Target, a cytochrome b5 heme-binding domain-containing protein: MATQKPEDKTFTASELARYNGDPSLPIYVAIKGDVFDVSSKREVYGVIGKGYNVFTGKDSSKALGKSSLKEEDCVADYKDLTKKEMETLEQWYAFFSKRYNIVGKVIPDNSCNKNKLMGTHADRIPLAKLAVL

Starting antibody Fv, with each chain numbered sequentially: VH: QVQLVQSGAEVKKPGASVKVSCKASGYNFADDSINWVRQAPGQGLEWMGWIRPSTGVSDYAQKVQGRVTMTADTSTSTAYMDLRSLRSDDTAVYYCARYDYQSSDTIDAVWGQGTTVTVSS VL: DIVMTQTPLSLSVTPGQPASISCKSSQSVQGPIKFTFLYWYLQKPGQPPQLLIYENSNRASGVPDRFSGSGSGTDFTLKISRVEAEDVGIYYCMQEYWTTDTFGQGTKVEIK

Structure prediction before any mutation:
């Protein structure tokens, strides 16, 4: 068991990716940025190409909101979900929260400074950086 | 073996609060959620919500949202359900239940013995 | 919220005869890979509920093989192949797919 609190540990997408069925590692699914340990259900999540394995090793929020097993939908960005799909995502998040421990949070690869600026003072940042959507 | 032992019966007046305890033994209390279900006299089962002891995360039925708080103390392996602003239609037997989420298959679900809460003027 | 509707609400059965209880959900209780989060409970007189069937068709530990569950999507059935005196009580279906666990209204089974 890790000695640090679950909410304090962070994972980049690259770090998270290996927790997807390797028998020597736990199995993780991230939802809305929270990393869930689904290792107790290895037969559902841990078998490559079967069951819910497609969700593992990544933040699969959009796929869960869409009720999709397509790998291209297993992405963290869920801003384009309809109201109904968002309700579905919230229900999956509660489903996992009821059943599985949260072992950390996803953070962006190599973009920590950008996220801090956007989270605290993105409106104060010079011209060249944040002219995007 | 898994066992859930609940606190004793309560008699309350409308507007009061009640806190029911549920002491668990025989499994790792932190690893599974505790559900709360009530049953009014002569009526069916009504789910009230759950709490996951390891995280403190909870979710409540819409009917009791805003009046209920579910907590867990992992050091004593005890879950609590606090229902406030009691009304006569809250008169029921209140059960705690543990469903086994950690096994590959659900072998059994364990229920407490029930706690009768009577709300009357 | 997901509504679970049981029929009939009451059964009176001669011992040794079969019984069948229907449970219908207002939305699918199957996940994308057809895992079915449908459960059957028996509440005997004066007792808390006890689990009979988990995940639609699997008997809980110690449950006799005269109990069977089946169905898919929104339509589910509990069958008792030969009702015995100890089977008296109220049977509930319950779903756990959506965040709001919901029970059916119950089916009271009595002996004639």
């Amino acid at each position: 068991m890790a000695t640090q609190k679950p909410e304090d540990k962070t994972f980049t997408a690259s770090e998270l990716a290996r927790y997807n069925g390797d028998p020597s590692l736990p199995i993780y699914v991230a939802i809305k940025g929270d990393v869930f340990d689904v290792s107790s259900k290895r037969e559902v999540y841990g078998v490559i190409g079967k069951g819910y394995n497609v969700f593992t090793g990544k933040d699969s929020s959009k796929a869960l909101g869409k009720s999709s097993l397509k790998e291209e939908d297993c992405v963290a960005d869920y801003k384009d979900l309809t109201k109904k799909e968002m309700e579905t995502l919230e229900q999956w998040y509660a489903f996992f929260s009821k059943r599985y421990n949260i072992v950390g949070k996803v953070i962006p690869d190599n973009s920590c400074n950008k996220n801090k600026l956007m989270g605290t003072h993105a409106d104060r940042i010079p011209l060249a950086k944040l002219a995007v959507l | 073996q898994v066992q859930l032992v609940q606190s004793g019966a309560e008699v309350k007046k409308p507007g009061a609060s009640v806190k029911v305890s549920c002491k668990a033994s025989g499994y790792n209390f932190a690893d599974d959620s505790i559900n709360w279900v009530r049953q009014a006299p002569g009526q069916g089962l009504e789910w009230m919500g759950w709490i996951r002891p390891s995280t403190g995360v909870s979710d409540y039925a819409q009917k009791v949202q805003g009046r209920v708080t579910m907590t867990a103390d992992t050091s004593t392996s005890t879950a609590y359900m606090d229902l406030r602003s009691l009304r006569s239609d809250d008169t029921a037997v209140y059960y705690c239940a543990r469903y086994d989420y950690q096994s590959s298959d659900t072998i059994d679900a364990v229920w407490g013995q029930g706690t009768t809460v009577t709300v009357s003027s | 919220d997901i509504v679970m509707t049981q029929t009939p609400l009451s059964l009176s059965v001669t011992p040794g005869q079969p019984a069948s209880i229907s449970c219908k959900s207002s939305q699918s209780v199957q996940g994308p890979i057809k895992f079915t989060f449908l459960y059957w409970y028996l509440q005997k007189p004066g007792q808390p509920p006890q689990l009979l069937i988990y995940e639609n068709s699997n008997r809980a530990s110690g449950v006799p093989d005269r109990f069977s569950g089946s169905g898919s999507g929104t339509d589910f059935t509990l069958k008792i192949s030969r009702v015995e005196a100890e089977d008296v009580g109220i049977y509930y279906c319950m779903q756990e797919y959506w965040t709001t666990d919901t029970f059916g209204q119950g089916t009271k089974v009595e002996i004639k």

All structures and outcomes here were predicted by computation, and none was measured in an experiment.

## Design 1: VH R52K

For binding to the target, VH R52K was predicted to be beneficial. In CDR-H2, the arginine had lain against target Y100 and hydrogen-bonded to target N101 and the backbones of K98 and Y100. Lysine kept the bonds to target Y100 and N101. Elsewhere, VH D31 reached target N101 and VL W98 met target W92 and F95, although VH N35 lost its bond to target K98. The smaller cation may have let the surrounding loops settle better. This became the parent sequence.

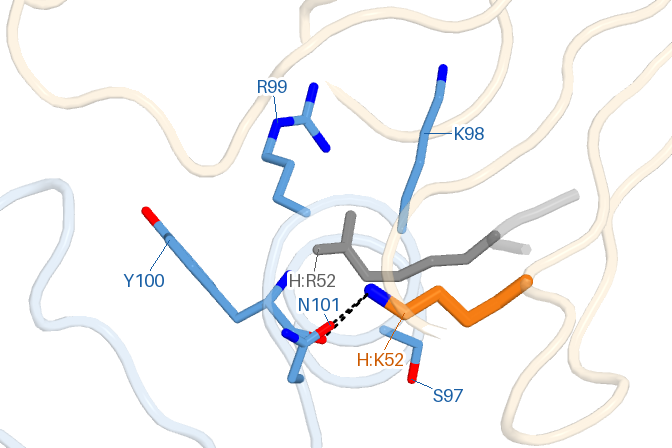
VH R52K, with the old side chain in gray, the new one in orange and target residues S97 to N101 in blue. In every panel, a dashed line is a polar contact in that particular model; the text goes by what most predictions agree on, which may be fewer bonds.

## Design 2: VH Q102N

Once VH Q102N was in the sequence, predicted affinity was lower. The CDR-H3 glutamine had hydrogen-bonded to the backbone of target R99, whereas asparagine only grazed target S40, R99 and Y100. The same amide on a chain one methylene shorter probably could not span the gap. The change was dropped.

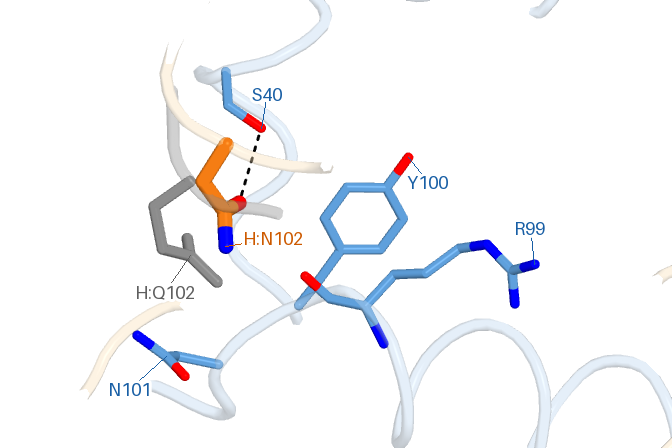
VH Q102N beside target S40, R99, Y100 and N101.

## Design 3: VH T55Q

Under VH T55Q, the modelled interface became neither clearly stronger nor weaker. The CDR-H2 threonine had scarcely reached target I102, while glutamine rested on it and hydrogen-bonded to its backbone. However, the binder shifted, and VL W98 lost its contacts with target W92, F95 and R99, which may have cancelled the local gain. The parent sequence was kept.

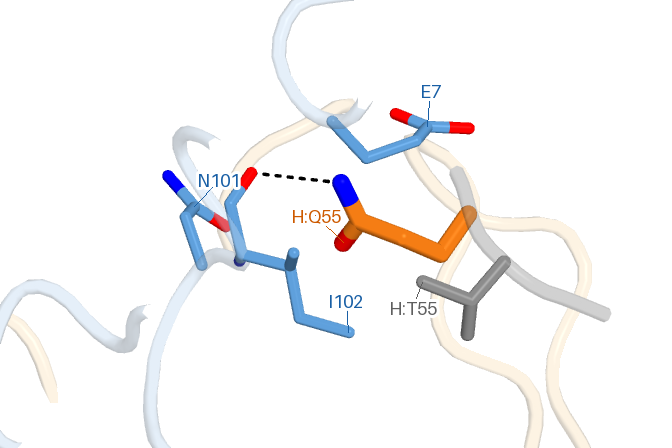
VH T55Q with target E7, N101 and I102.

## Design 4: VH W50A and VH S104N

The predicted call on VH W50A with VH S104N was sharply reduced binding. VH W50 in CDR-H2 had covered target A94, S97 and K98, and VH S104 in CDR-H3 had touched target S40. The variant could not be placed reliably on the target, so its contacts were unknown. Replacing a broad indole with a methyl group was a plausible cause, but the two changes were not separated. Neither was retained.

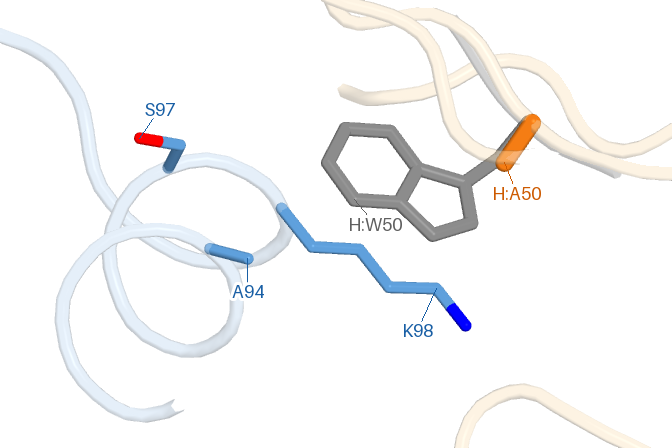
VH W50A near target A94, S97 and K98, with the variant superimposed on the parent's pose.

## Design 5: VL W98L

VL W98L against the parent sequence was roughly a tie in predicted binding. Leucine in CDR-L3 lay against target Q91, W92 and F95, as tryptophan had. In a shifted pose, this position lost its backbone hydrogen bond to target R99, while VH N35 regained its bond to target K98. A smaller hydrophobe seemed sufficient for this helical patch. The change was not carried forward.

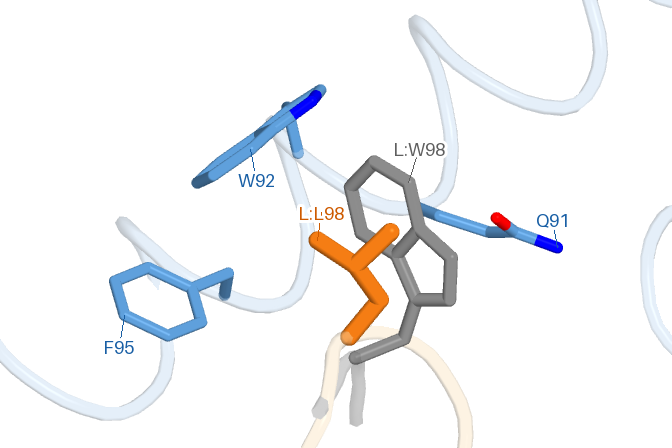
VL W98L against target Q91, W92 and F95, with the parent overlaid on the new pose.

## Design 6: VH Y101A

As a result of VH Y101A, predicted affinity was lost relative to the parent sequence. The CDR-H3 tyrosine had pressed against target K98 and R99, with its backbone hydrogen-bonded to target S40. Alanine only brushed R99, and the binder moved. An aromatic ring can cover the long aliphatic stems of basic residues, and losing that cover probably contributed. Tyrosine stayed.

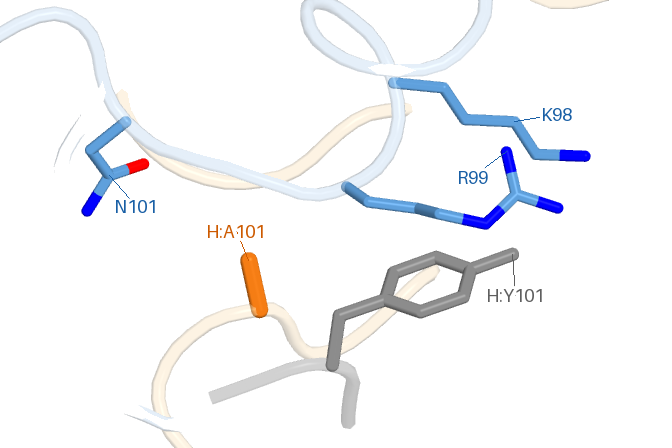
VH Y101A beside target K98, R99 and N101.

## Design 7: VL W98F

For predicted binding, VL W98F was essentially inconsequential. Phenylalanine preserved both the packing against target Q91, W92 and F95 and the backbone hydrogen bond to target R99. The larger ring system and ring nitrogen of tryptophan therefore appeared dispensable here. The parent sequence stood.

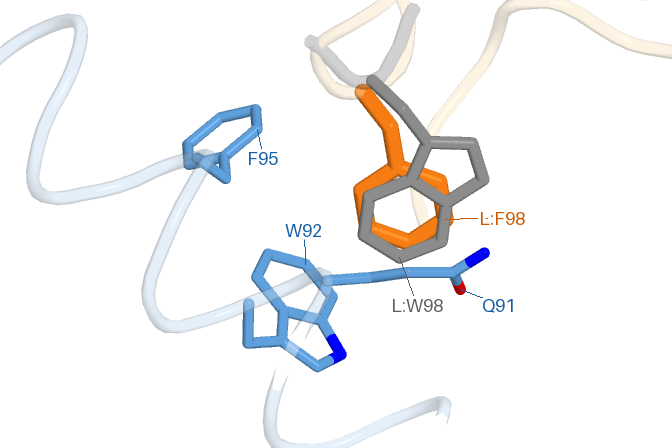
VL W98F with target Q91, W92 and F95.

## Design 8: VH W50Q and VH S54D

With VH W50Q and VH S54D in the sequence, computed affinity was much lower. Of these CDR-H2 residues, W50 had rested on target A94, S97 and K98, while S54 had made no consistent contact. No dependable pose emerged for the variant. Flexible, polar glutamine was probably a poor substitute for the flat indole, though harm from the added negative charge could not be excluded. Both changes were discarded.

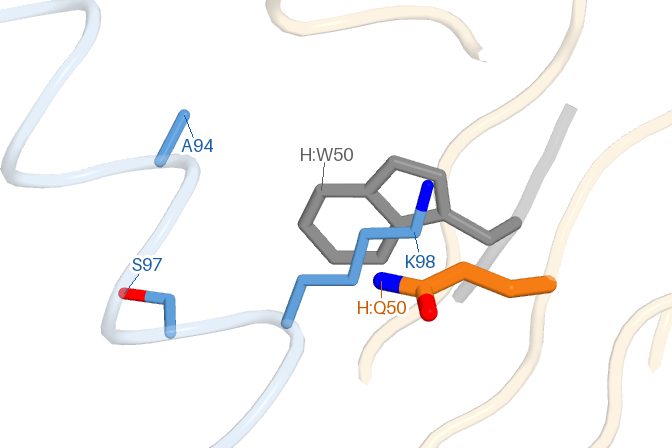
VH W50Q with target A94, S97 and K98.

## Design 9: VH W50M

Under VH W50M, the predicted interface became far weaker. The parent's packing against target A94, S97 and K98 gave way to an uncertain binding mode. This single change isolated the position and suggested that hydrophobicity alone was insufficient, with the site needing the breadth and rigidity of tryptophan. VH W50 was kept.

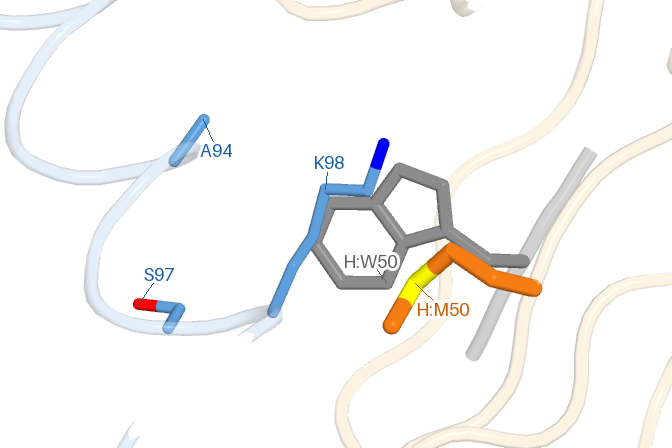
VH W50M near target A94, S97 and K98.

## Design 10: VH W50A and VH Y101F

For VH W50A with VH Y101F, the prediction was greatly reduced binding. Both original rings had contacted target K98, with VH Y101 also lying on target R99. The variant had no trustworthy placement. Phenylalanine removed only a hydroxyl, so the missing tryptophan was the likelier cause in light of design 9, but VH Y101F was not tested alone. Neither change was adopted.

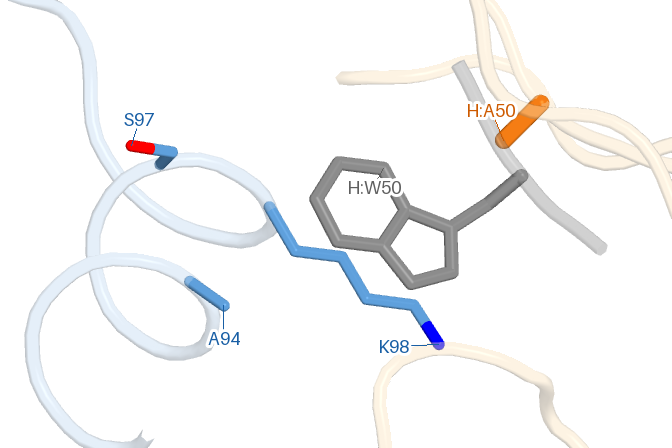
VH W50A beside target A94, S97 and K98.

## Design 11: VH W50Q and VH Q102Y

Comparing VH W50Q plus VH Q102Y with the parent sequence gave a large predicted advantage to the parent. The changes replaced the indole over target A94, S97 and K98 and the amide bonded to the backbone of target R99. The resulting pose was too uncertain to interpret. Losing VH W50 could have sufficed, leaving the tyrosine's effect unresolved. The pair was set aside.

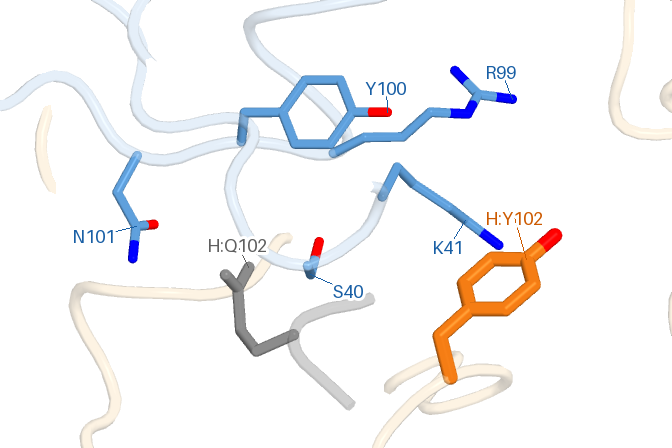
VH Q102Y among target S40, K41 and R99 to N101, with the variant superimposed on the parent's pose.

## Design 12: VL E96F and VL W98M

As a result of VL E96F and VL W98M, much of the predicted affinity was lost. In CDR-L3, VL E96 had formed salt bridges with target K98 and R99, and VL W98 had covered target Q91, W92 and F95. No reliable complex was obtained. Since leucine and phenylalanine had been tolerated at VL 98, removing the carboxylate from beside two positive charges seemed the more probable cause, although it was not isolated. The parent sequence remained.

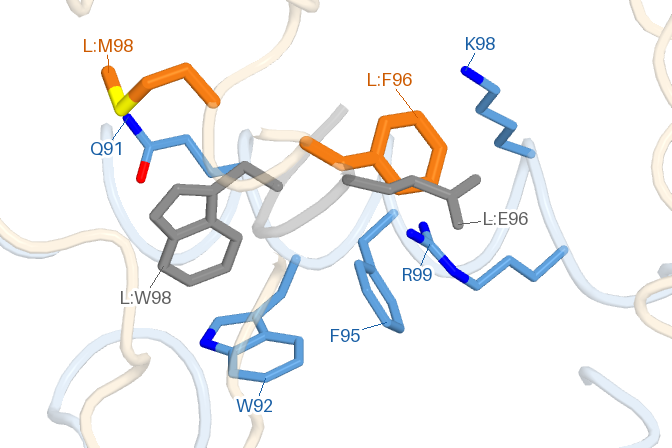
VL E96F and VL W98M with target Q91, W92, F95, K98 and R99.

## Design 13: VL I33L and VL F35P

For binding to the target, VL I33L with VL F35P was predicted to be highly beneficial. In CDR-L1, the isoleucine had touched target V44, G51 and Y52, and the phenylalanine had touched V44. Afterwards, leucine kept only target G51 and proline had no persistent partner. The binder shifted, restoring the VH N35 bond to target K98 but losing the backbone bonds from VH Y101 and VL W98.

These sparser contacts did not explain the gain. Proline restricts the backbone and may have favored a useful loop shape, but neither change could be credited alone. Both entered the parent sequence.

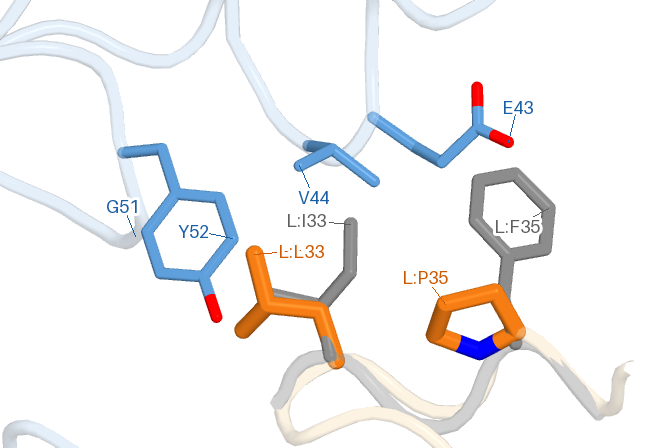
VL I33L and VL F35P near target E43, V44, G51 and Y52, with the earlier binder overlaid on the new pose.

## Design 14: VL W98Y

Once VL W98Y was in the new parent sequence, expected affinity was far lower. Tryptophan had sat firmly against target Q91, W92 and F95, whereas tyrosine, in an altered pose, only skimmed target Q91, F95 and R99. Its hydroxyl may have been hard to accommodate with the loops arranged as they were in this sequence. The change was not kept.

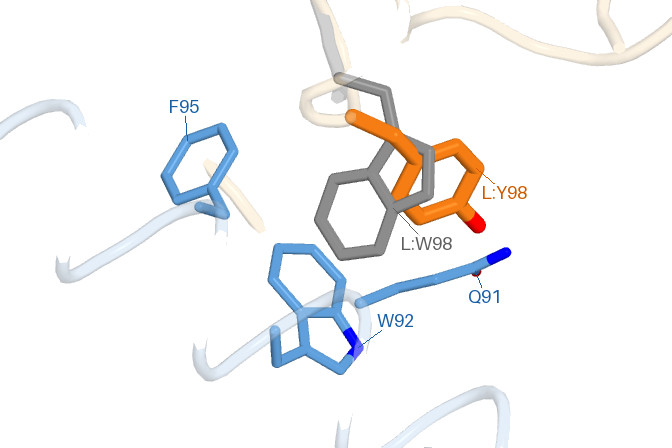
VL W98Y beside target Q91, W92 and F95.

## Design 15: VH Q102N and VL W98Y

Under VH Q102N and VL W98Y, the modelled interface became much weaker. Asparagine again lacked the bond to the backbone of target R99, and tyrosine held no stable contact where tryptophan had met target Q91, W92 and F95. As the pose moved, VH K52 also lost a bond to the backbone of target S97. Each change had been unfavorable separately, and combining them brought no rescue. Both were dropped.

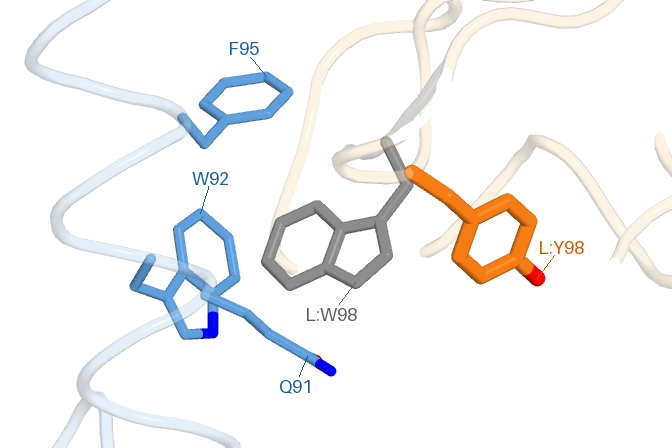
VL W98Y in design 15, with target Q91, W92 and F95.

## Design 16: VL V29S and VL W98Y

The predicted call on VL V29S with VL W98Y was enhanced binding. Neither valine nor serine at VL 29, in CDR-L1, engaged the target steadily. Yet tyrosine now kept the packing against target Q91, W92 and F95 and added a backbone hydrogen bond to target R99. In the shifted pose, VH D31 bonded to target N101, VH Y101 and VH S104 engaged target S40, and VL L33 left target G51.

This variant differed from design 14 only by VL V29S, so serine accounted for the reversal, perhaps by reshaping CDR-L1 and letting the neighboring CDR-L3 seat differently. Whether it would help without the tyrosine was untested. Both changes joined the parent sequence.

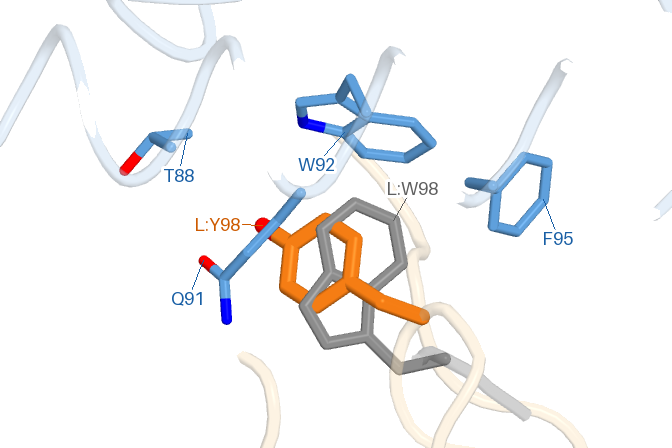
VL W98Y in design 16, with target T88, Q91, W92 and F95.

## Design 17: VL L33T

VL L33T against the parent sequence left the predicted advantage with the parent. Leucine had by now nestled among target Y52, F55, S67, L69 and W92, and threonine retained only S67. A short, polar, beta-branched side chain probably underfilled this largely hydrophobic pocket. VL Y98 also lost contact with target F95, and gains such as a VL P32 backbone bond to target Y52 apparently did not compensate. Leucine was retained.

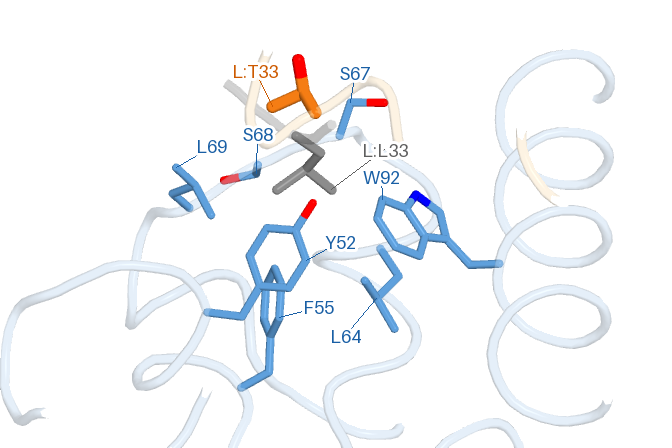
VL L33T among target Y52, F55, L64, S67, L69 and W92.

## Final sequence and target preferences

Design 16 was the best overall, with far better predicted binding than the start. It carried VH R52K together with VL V29S, I33L, F35P and W98Y.

Final sequence: VH: QVQLVQSGAEVKKPGASVKVSCKASGYNFADDSINWVRQAPGQGLEWMGWIKPSTGVSDYAQKVQGRVTMTADTSTSTAYMDLRSLRSDDTAVYYCARYDYQSSDTIDAVWGQGTTVTVSS VL: DIVMTQTPLSLSVTPGQPASISCKSSQSSQGPLKPTFLYWYLQKPGQPPQLLIYENSNRASGVPDRFSGSGSGTDFTLKISRVEAEDVGIYYCMQEYYTTDTFGQGTKVEIK

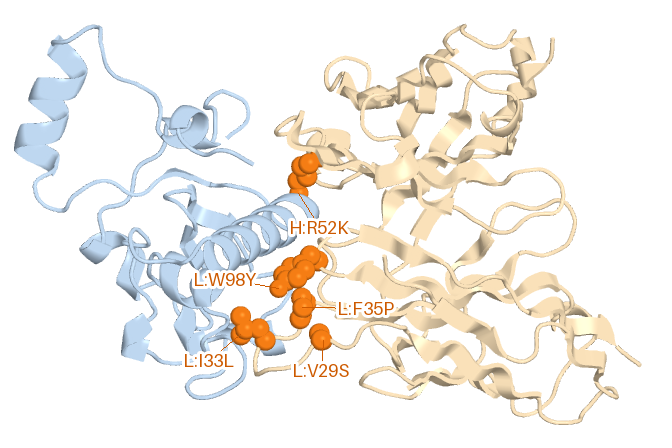
The final complex, with the target in pale blue, the binder in pale orange and side chains that differ from the start as orange spheres.

The predictions favored a binder that surrounded target K98 and R99 with acidic and aromatic side chains. VL E96 formed salt bridges to both and VL D101 to K98, while VH W50 and VH Y101 supplied flat packing surfaces. Alongside these, glutamine was preferred to asparagine at VH 102, where it reached the target R99 backbone, and lysine to arginine at VH 52, beside target Y100 and N101.

On the VL side, the models favored leucine at VL 33 in the pocket around target Y52, F55, L69 and W92, in a loop that also carried VL P35. VL 98 suited a sizeable hydrophobic or aromatic residue against target Q91, W92 and F95. Tryptophan, leucine and phenylalanine were comparable in the earlier parent, while tyrosine was favored only together with VL S29.

The predictions argued against replacing VH W50, trimming VH Y101 to alanine, shortening VH Q102 or placing a small polar residue at VL 33. Less directly, they also argued against removing the charge at VL E96.